# Building a Minibinder Interface on an HPr Family Phosphocarrier Protein

Target, an HPr family phosphocarrier protein from Pseudodesulfovibrio sp.: MTENTQTTDSEQDFSSVRIIIRGEHGLHARPAGKLAQKAQSFSSDIYLLAGENRADAKSILDVLTLAAGPGEIVEIQAKGDDADQALDALKRLFESNLEE

Binder, the 85-residue minibinder used as the starting design: SAADAADDKVPPGNITPGQLERQIRRIERQRMKQLRKRFGRGLSEGAIRRRAAKLARQVKELQRQDPELHKLLVLEIRARDAAAQ

The two are predicted to dock like this:
Amino acid sequence: MTENTQTTDSEQDFSSVRIIIRGEHGLHARPAGKLAQKAQSFSSDIYLLAGENRADAKSILDVLTLAAGPGEIVEIQAKGDDADQALDALKRLFESNLEE
Amino acid sequence: SAADAADDKVPPGNITPGQLERQIRRIERQRMKQLRKRFGRGLSEGAIRRRAAKLARQVKELQRQDPELHKLLVLEIRARDAAAQ
């Protein structure tokens, strides 16, 4: 059932995935740093959205200033040749590192 | 900048508390510009300063918890300062 649903009327210019922040300290400096480091290894443009705020996922400072807390939903958006790999890697990192 | 930023004299491997808070506030203000345009309101200056101080404390703690990540963050802050000059 595949189509070019990515047409002009689609809102999905990016591939995306949503994650719930689970660590008791939220997206604080250490997890923010690890996330940004991993994002830097991909060529895609990658953004994090938390509430009304948007951050360049490759910038430690940008991610840190999102200040997403426990229970908040973060959307990861990626656009580029390796976008699917980036989303998968960042999702896994969220699920493992924010527990530490 | 016309402001006399004594912070600029920090060795390459470190930042001052003032440099760190200044960069955090710059990013927060840029984000609040978009929110203000869309909703007519953003965070107050007091809220921005309180958030910046809180985040700066997290970065200070990071130096002890994970010095390598702290070093990368310092490099990013310095690069942003250089680009803004």

## The site

HPr proteins are best known as phosphate carriers in bacterial sugar uptake. The patch considered here joins two target helices, one running from Ala29 to Gln40 and one from Ile60 to Leu66, with a strand at Asn53 to Ala55 and loop residues His28, Ser59 and Ala67 beside them. It mixes greasy side chains (Ile60, Leu61, Leu64, Leu66), an acid (Asp62), bases (Arg30, Lys34) and exposed backbone.

All structures and outcomes below are computed, not measured, and whether any design binds in reality is unknown. Each mutant is compared with the best design so far.

## Binder helices 2 and 4 around Asp62

What happens with glutamine in place of Arg31 and threonine in place of Gln58? In the starting design, Arg31 on helix 2 forms a salt bridge with target Asp62, hydrogen bonds to Thr65 and to the backbone of Arg54, Asp62 and Thr65. Gln58 on helix 3 rests on His28 and hydrogen bonds to the backbone of Ala29.

Result: the mutant is less likely to bind, by the model, and the starting design stays. Gln31 only grazes Asn53 and Thr65, while Thr58 touches Ala29. A likely reason is that neutral glutamine cannot replace arginine's charge pairing with Asp62.

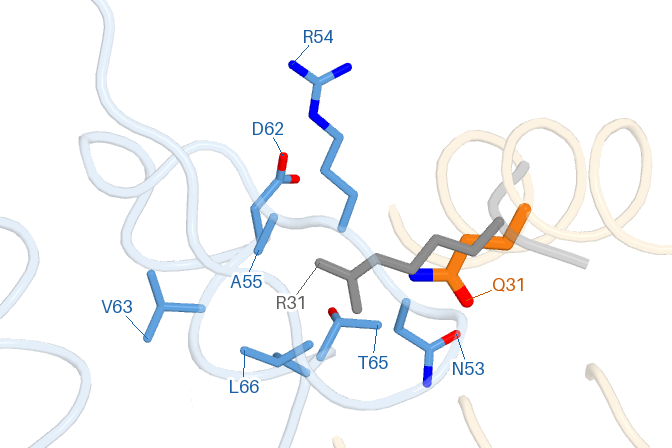
Close-up of glutamine in place of Arg31, with the old side chain gray, the new one orange and target residues, including Asp62 and Thr65, blue. Throughout, dashed lines are the polar contacts of just the one model drawn; the text counts only contacts that most of the models share.

Can four positions change together: glutamine in place of Ile24, lysine in place of Leu69, aspartate in place of Glu76 and phenylalanine in place of Arg80? Ile24 (helix 2) touches Thr65. The rest are on helix 4: Leu69 covers Gly33, Lys34 and Gln37; Glu76 bonds to Ser59 and the backbone of Ile60 and Leu61; Arg80 reaches Ser59 and Asp62.

Result: the set is expected to hurt badly, so the starting design remains the reference. The model cannot place this mutant reliably, which leaves no new contacts to read and no way to single out one substitution.

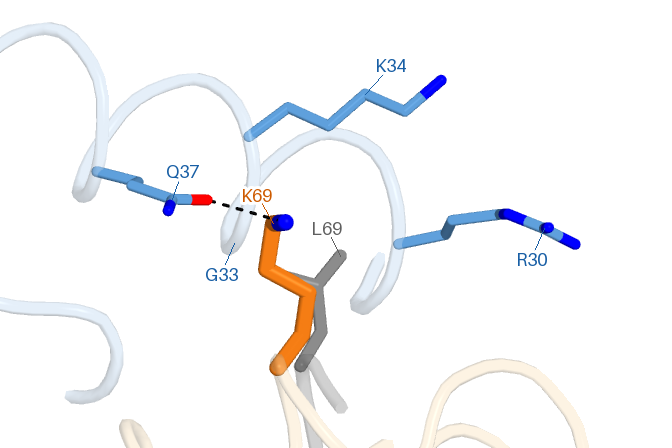
Close-up of lysine in place of Leu69, near target residues Arg30, Gly33, Lys34 and Gln37.

What if isoleucine in place of Arg31 comes with arginine in place of Gln34? Arg31 has the Asp62-centered network described above; Gln34, also on helix 2, has no lasting contact with the target.

Result: this mutant is far more likely to bind, by the model, and becomes the best design so far. The binder shifts on the target. Ile31 sits against Thr65, and Arg34 takes a salt bridge with Asp62 while touching Leu61 and Thr65. Gln30, Leu35 and Arg38 also gain contacts. The gain may come from keeping a positive charge at Asp62 while adding greasy contact, but the two substitutions are not separated.

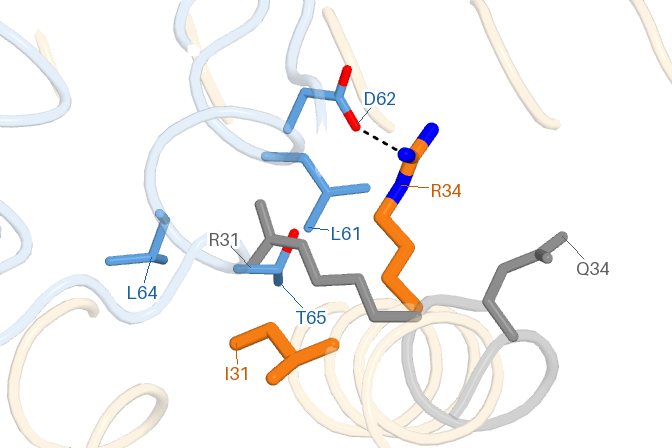
Close-up of isoleucine in place of Arg31 and arginine in place of Gln34, the old binder laid onto the new pose, near target Leu61, Asp62, Leu64 and Thr65.

## Position 31 and the edges of the interface

Does the interface accept leucine in place of Ile31, tyrosine in place of Gln65 and glutamine in place of Leu69? Ile31 rests on Thr65, Gln65 (helix 3) only brushes Arg30, and Leu69 covers Gly33, Lys34 and Gln37.

Result: much less likely to bind, by the model; the best design so far is kept. Leu31 turns to Leu61 and Leu64, Tyr65 still only brushes Arg30, and Gln69 gains a hydrogen bond to Gln37 but loses Lys34. Swapping a greasy side chain for a polar one at position 69 may contribute.

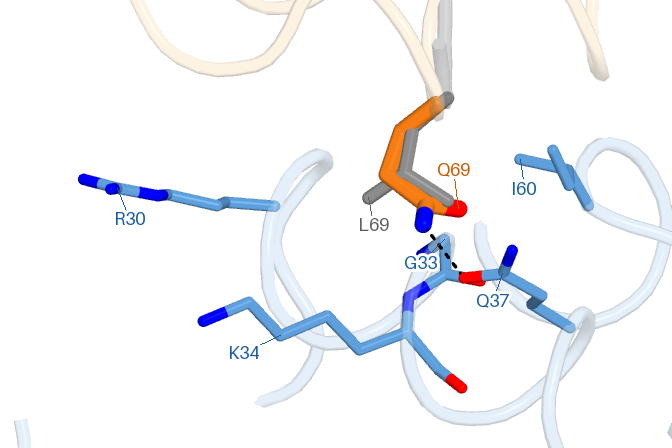
Close-up of glutamine in place of Leu69, near target Gly33, Lys34 and Gln37.

How does leucine in place of Ile31 fare alongside glutamine in place of Arg38 and asparagine in place of Gln65? In the shifted pose, Arg38 on helix 2 is the hub: a salt bridge with Asp62, hydrogen bonds to Thr65 and to the backbone of Arg54, Asp62 and Thr65, and contact with Asn53. Ile31 and Gln65 are as before.

Result: the combination is expected to hurt, and it is not carried forward. Gln38 has only faint contacts left, Leu31 moves to Leu61, and Asn65 touches nothing steadily. The lost charge at position 38 is a plausible cause.

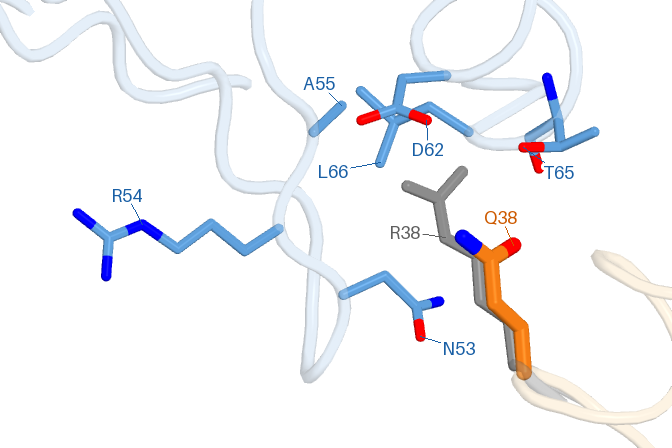
Close-up of glutamine in place of Arg38, near target Asn53, Arg54, Asp62 and Thr65.

Would leucine in place of Gln30, methionine in place of Leu73 and tyrosine in place of Arg80 suit the ground around Leu61? Gln30 (helix 2) touches Leu61; on helix 4, Leu73 covers Ile60 and Leu61, and Arg80 now hydrogen bonds to Ser59 and rests on Leu61.

Result: by the model, this mutant is less likely to bind, so the best design so far holds. Leu30 hardly meets Leu61, Met73 keeps only Ile60, and Tyr80 keeps Leu61 but loses Ser59. Glu76 gains Ile60. These modest changes do not clearly explain the outcome.

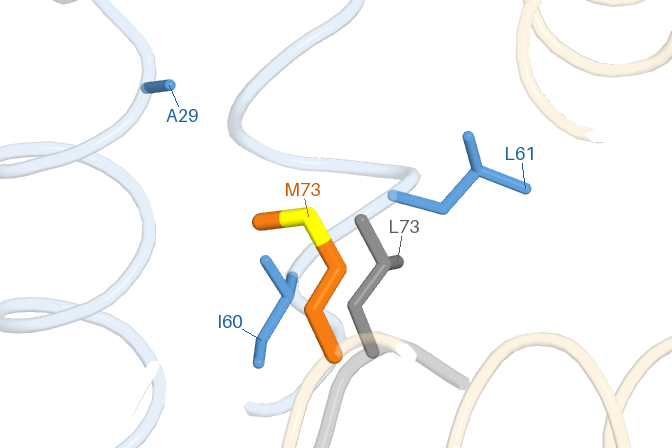
Close-up of methionine in place of Leu73, near target Ala29, Ile60 and Leu61.

## Charge and bulk across helices 2, 3 and 4

Is lysine a fair stand-in for arginine? This mutant has lysine in place of both Arg34 and Arg38, plus phenylalanine in place of both Leu62 and Leu73. The two arginines both pair with Asp62; Leu62 (helix 3) rests on Arg30, and Leu73 on Ile60 and Leu61.

Result: a large drop is predicted, and the best design so far stays. The pose shifts. Lys34 moves to Asn53 and Leu66, Lys38 pairs with Glu72 instead, and the phenylalanines largely keep their predecessors' contacts. Losing both charge pairs with Asp62 probably matters, though four substitutions are mixed here.

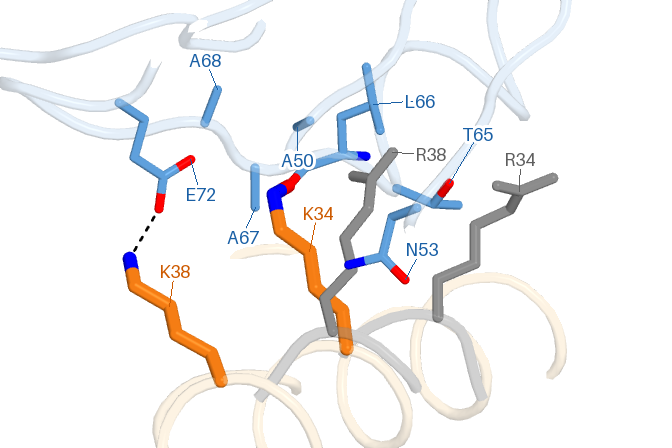
Close-up of lysine in place of Arg34 and Arg38, the old binder laid onto the new pose, near target Asn53, Leu66 and Glu72.

Can arginine return in place of Ile31, together with histidine in place of Glu28, proline in place of Leu35 and leucine in place of Arg51? Ile31 and Leu35 both touch Thr65. Glu28 has no steady contact, and Arg51 (helix 3) only grazes Ala67.

Result: the mutant is expected to bind less well and is set aside. Arg31 pairs with Asp62 again, but Arg34 lets go of it in a shifted pose, and Pro35 touches nothing. It may be that the charge pairing is moved rather than added; the separate effects are unknown.

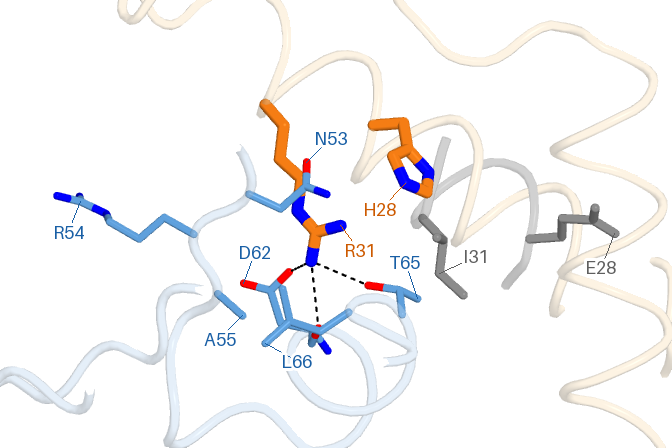
Close-up of arginine in place of Ile31 and histidine in place of Glu28, the old binder laid onto the new pose, near target Asn53, Asp62 and Thr65.

Do small changes of size matter, with valine in place of Ile31, phenylalanine in place of Leu55 and aspartate in place of Glu76? Ile31 touches Thr65, Leu55 (helix 3) touches Leu64, and Glu76 bonds to Ser59 and the backbone of Ile60 and Leu61.

Result: much less likely to bind, by the model, so nothing is carried forward. Yet all three new residues keep the old contacts, and only Arg80 changes partner, from Leu61 to Asp56. The contacts do not explain so large a drop.

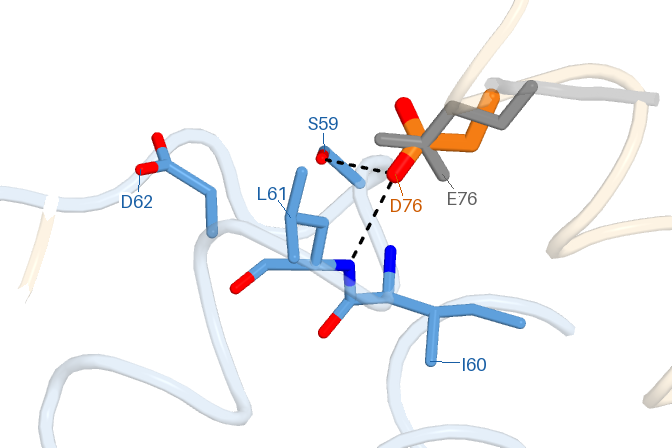
Close-up of aspartate in place of Glu76, near target Ser59, Ile60, Leu61 and Asp62.

What does glutamate in place of Arg34 do, paired with leucine in place of Gln58? Arg34 forms a salt bridge with Asp62 and rests on Leu61 and Thr65. Gln58 touches His28 and hydrogen bonds to the backbone of Ala29.

Result: the pair is expected to hurt, and the best design so far is unchanged. Glu34 still touches Leu61 and Thr65, but now holds a negative charge close to Asp62. Leu58 keeps His28 and loses the hydrogen bond, and Arg38 loses its salt bridge. Repulsion between like charges is a likely factor.

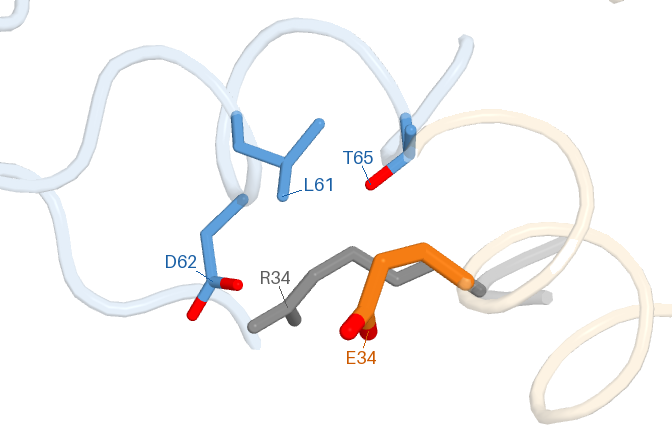
Close-up of glutamate in place of Arg34, near target Leu61, Asp62 and Thr65.

## Leu64 and Asp62, seen from helices 3 and 2

Could a polar residue serve beside Leu64? The mutant has glutamine in place of Leu55, leucine in place of Ile15 and leucine in place of Arg80. Leu55 touches Leu64, Ile15 lies in a loop away from the target, and Arg80 bonds to Ser59 and rests on Leu61.

Result: more likely to bind, by the model, and all three substitutions are carried forward. Gln55 still covers Leu64 and adds a hydrogen bond to its backbone. Leu15 remains off the target, and Leu80 only skims Leu61. The added hydrogen bond may help, though no mutant isolates it.

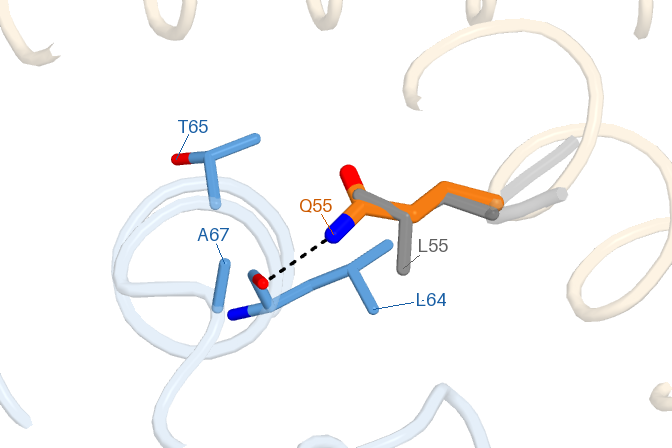
Close-up of glutamine in place of Leu55, near target Leu64, Thr65 and Ala67.

Does position 34 need a charge? Here glutamine in place of Arg34 joins methionine in place of Gln23, histidine in place of Glu28 and leucine in place of Arg51. Arg34 pairs with Asp62 and touches Leu61 and Thr65; the others have little or no contact.

Result: the mutant is expected to help, and it becomes the best design so far. Gln34 keeps Leu61 and Thr65 and hydrogen bonds to Asp62, while the other three still do little at the interface. The contacts barely change, so they do not account for the gain.

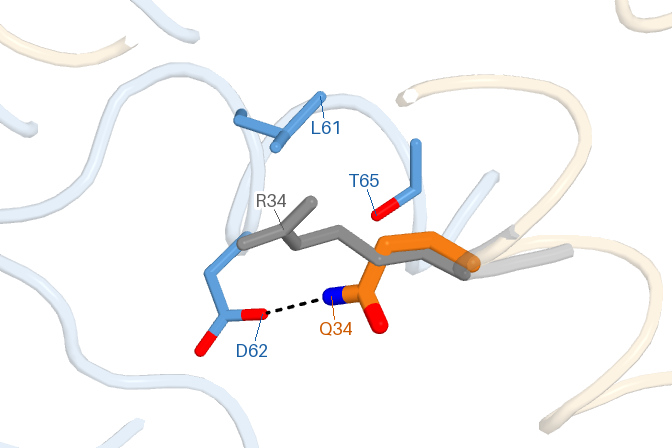
Close-up of glutamine in place of Arg34, near target Leu61, Asp62 and Thr65.

## Position 38 and its surroundings

What does proline in place of Arg38 do, with valine in place of Leu80? Arg38 has its full network around Asp62 and Thr65, and now touches Leu66 too. Leu80 only skims Leu61.

Result: far less likely to bind, by the model; the best design so far stands. Pro38 touches nothing steadily, Gln34 loses its hydrogen bond to Asp62, and Val80 behaves much like Leu80. Proline's side chain offers no charge for Asp62, which probably weighs heavily.

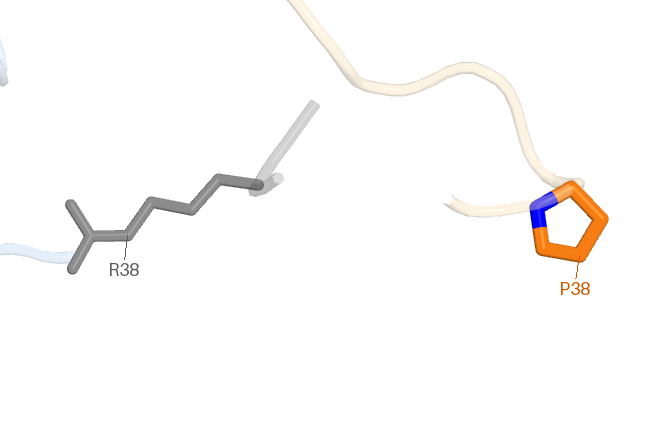
Close-up of proline in place of Arg38, the old binder laid onto the new pose, with no target residue close enough to be drawn.

Can helix 3 take arginine in place of Gln55, asparagine in place of Gln58 and asparagine in place of Leu62? Gln55 rests on Leu64 and bonds to its backbone, Gln58 does the same with His28 and the backbone of Ala29, and Leu62 covers Arg30.

Result: a large loss is predicted, and the substitutions are dropped. Arg55 keeps its hydrogen bond and adds His28. Asn58 loses Ala29, and Asn62 barely meets Ala29 and Arg30. The shorter, polar asparagines may be the weak points, but the trio is not separated.

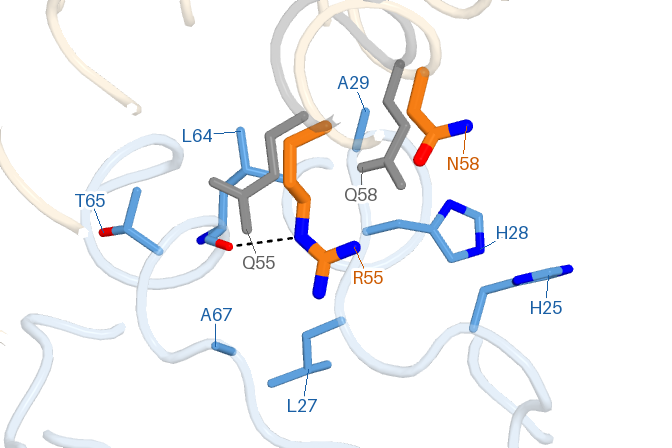
Close-up of arginine in place of Gln55 and asparagine in place of Gln58, near target His28, Ala29 and Leu64.

What about leucine in place of Arg38, tyrosine in place of Phe39 and serine in place of Gln55? Arg38 and Gln55 have the contacts already described; Phe39, on helix 2, rests on Leu66 and Ala67.

Result: this mutant is expected to do much worse, and the best design so far remains. The model offers no trustworthy placement, so new contacts cannot be described. Leucine's lack of charge at position 38 is one possible reason.

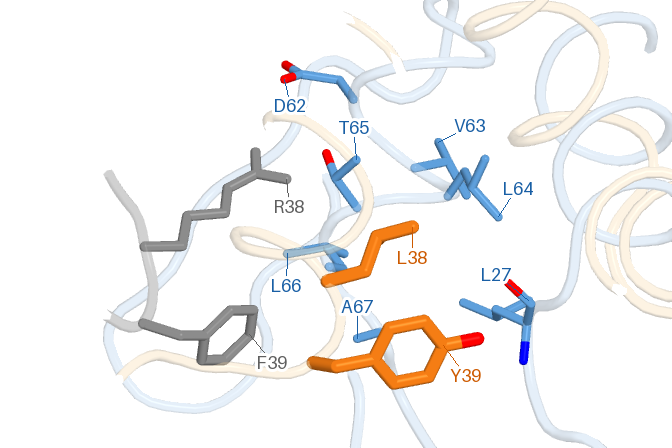
Close-up of leucine in place of Arg38 and tyrosine in place of Phe39, the mutant laid onto the earlier design's pose, near target Asp62, Thr65, Leu66 and Ala67.

Does glutamine in place of Arg38 fare differently beside asparagine in place of Gln34, arginine in place of Gln65 and tyrosine in place of Leu73? Gln34 hydrogen bonds to Asp62 and touches Leu61 and Thr65, Gln65 now rests on Arg30, and Leu73 on Ile60.

Result: much less likely to bind, by the model, and not carried forward. Again the placement is too uncertain to read contacts from. Losing the charge at position 38 may contribute, but any of the four could.

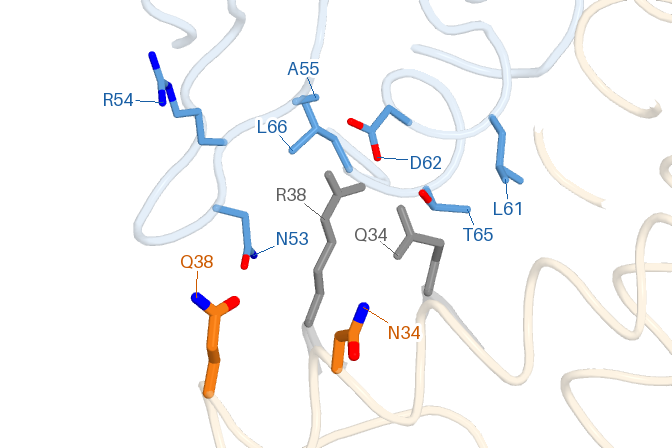
Close-up of glutamine in place of Arg38 and asparagine in place of Gln34, the mutant laid onto the earlier design's pose, near target Arg54, Leu61, Asp62 and Thr65.

Is there room for tyrosine in place of Gln34, with methionine in place of Gln55 and alanine in place of Leu80? Gln34 and Gln55 each combine greasy contact with a hydrogen bond, to Asp62 and to the backbone of Leu64; Leu80 only skims Leu61.

Result: the mutant is expected to hurt, and the best design so far is retained. Tyr34 keeps Asp62 and Leu61 but leaves Thr65. Met55 touches Leu64 and Thr65 without the hydrogen bond, and Ala80 does little. Ile31 and Leu35 also lose Thr65. Methionine's inability to replace that hydrogen bond may matter.

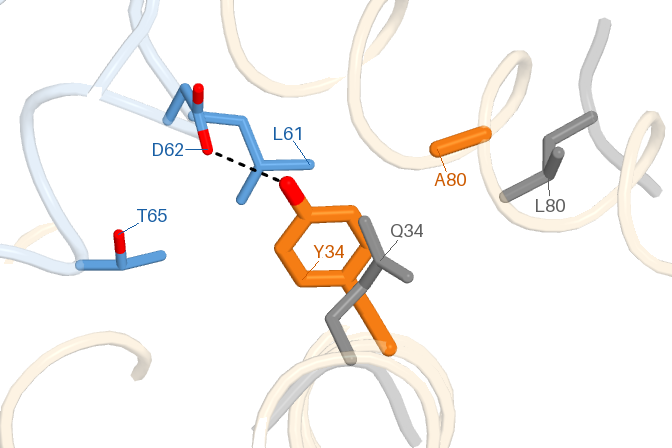
Close-up of tyrosine in place of Gln34 and alanine in place of Leu80, the old binder laid onto the new pose, near target Leu61, Asp62 and Thr65.

## The whole interface

The overall best is the mutant that brought in Met23, His28, Gln34 and Leu51. By the model it is far more likely to bind than the starting design, from which it differs at positions 15, 23, 28, 31, 51, 55 and 80; position 34 is back to glutamine.

Final design: SAADAADDKVPPGNLTPGQLERMIRRIHRQIMKQLRKRFGRGLSEGAIRRLAAKQARQVKELQRQDPELHKLLVLEIRALDAAAQ

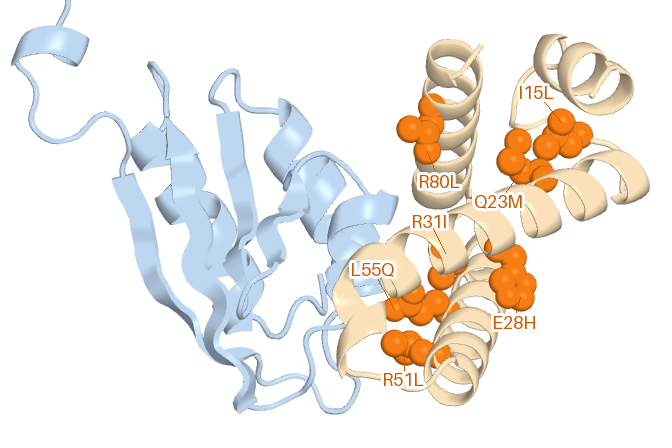
The whole final complex, target pale blue and binder pale orange, with side chains that differ from the start shown as orange spheres.

## What this target wants from a binder

The predictions favor one well-placed arginine at position 38, reaching Asp62, Thr65 and nearby backbone. Glutamine, lysine, proline and leucine there all appear in mutants that fare worse, though always with other substitutions. Beside it, position 31 favors isoleucine against Thr65, and position 34 a side chain that can bond to Asp62 while covering Leu61. Glutamine and arginine both serve at 34; a negative charge is best avoided.

On helix 3, the predictions favor glutamine at 55 and 58, where it combines contact with a hydrogen bond to target backbone, and leucine at 62 over Arg30. On helix 4, they favor leucine at 69 and 73, against Gly33 to Gln37 and Ile60, and glutamate at 76 for Ser59 and nearby backbone. Every replacement tried at 58, 62, 69, 73 and 76 comes in a mutant that fares worse, but none is tested alone. Position 80 touches little in the final design, and leucine is enough there.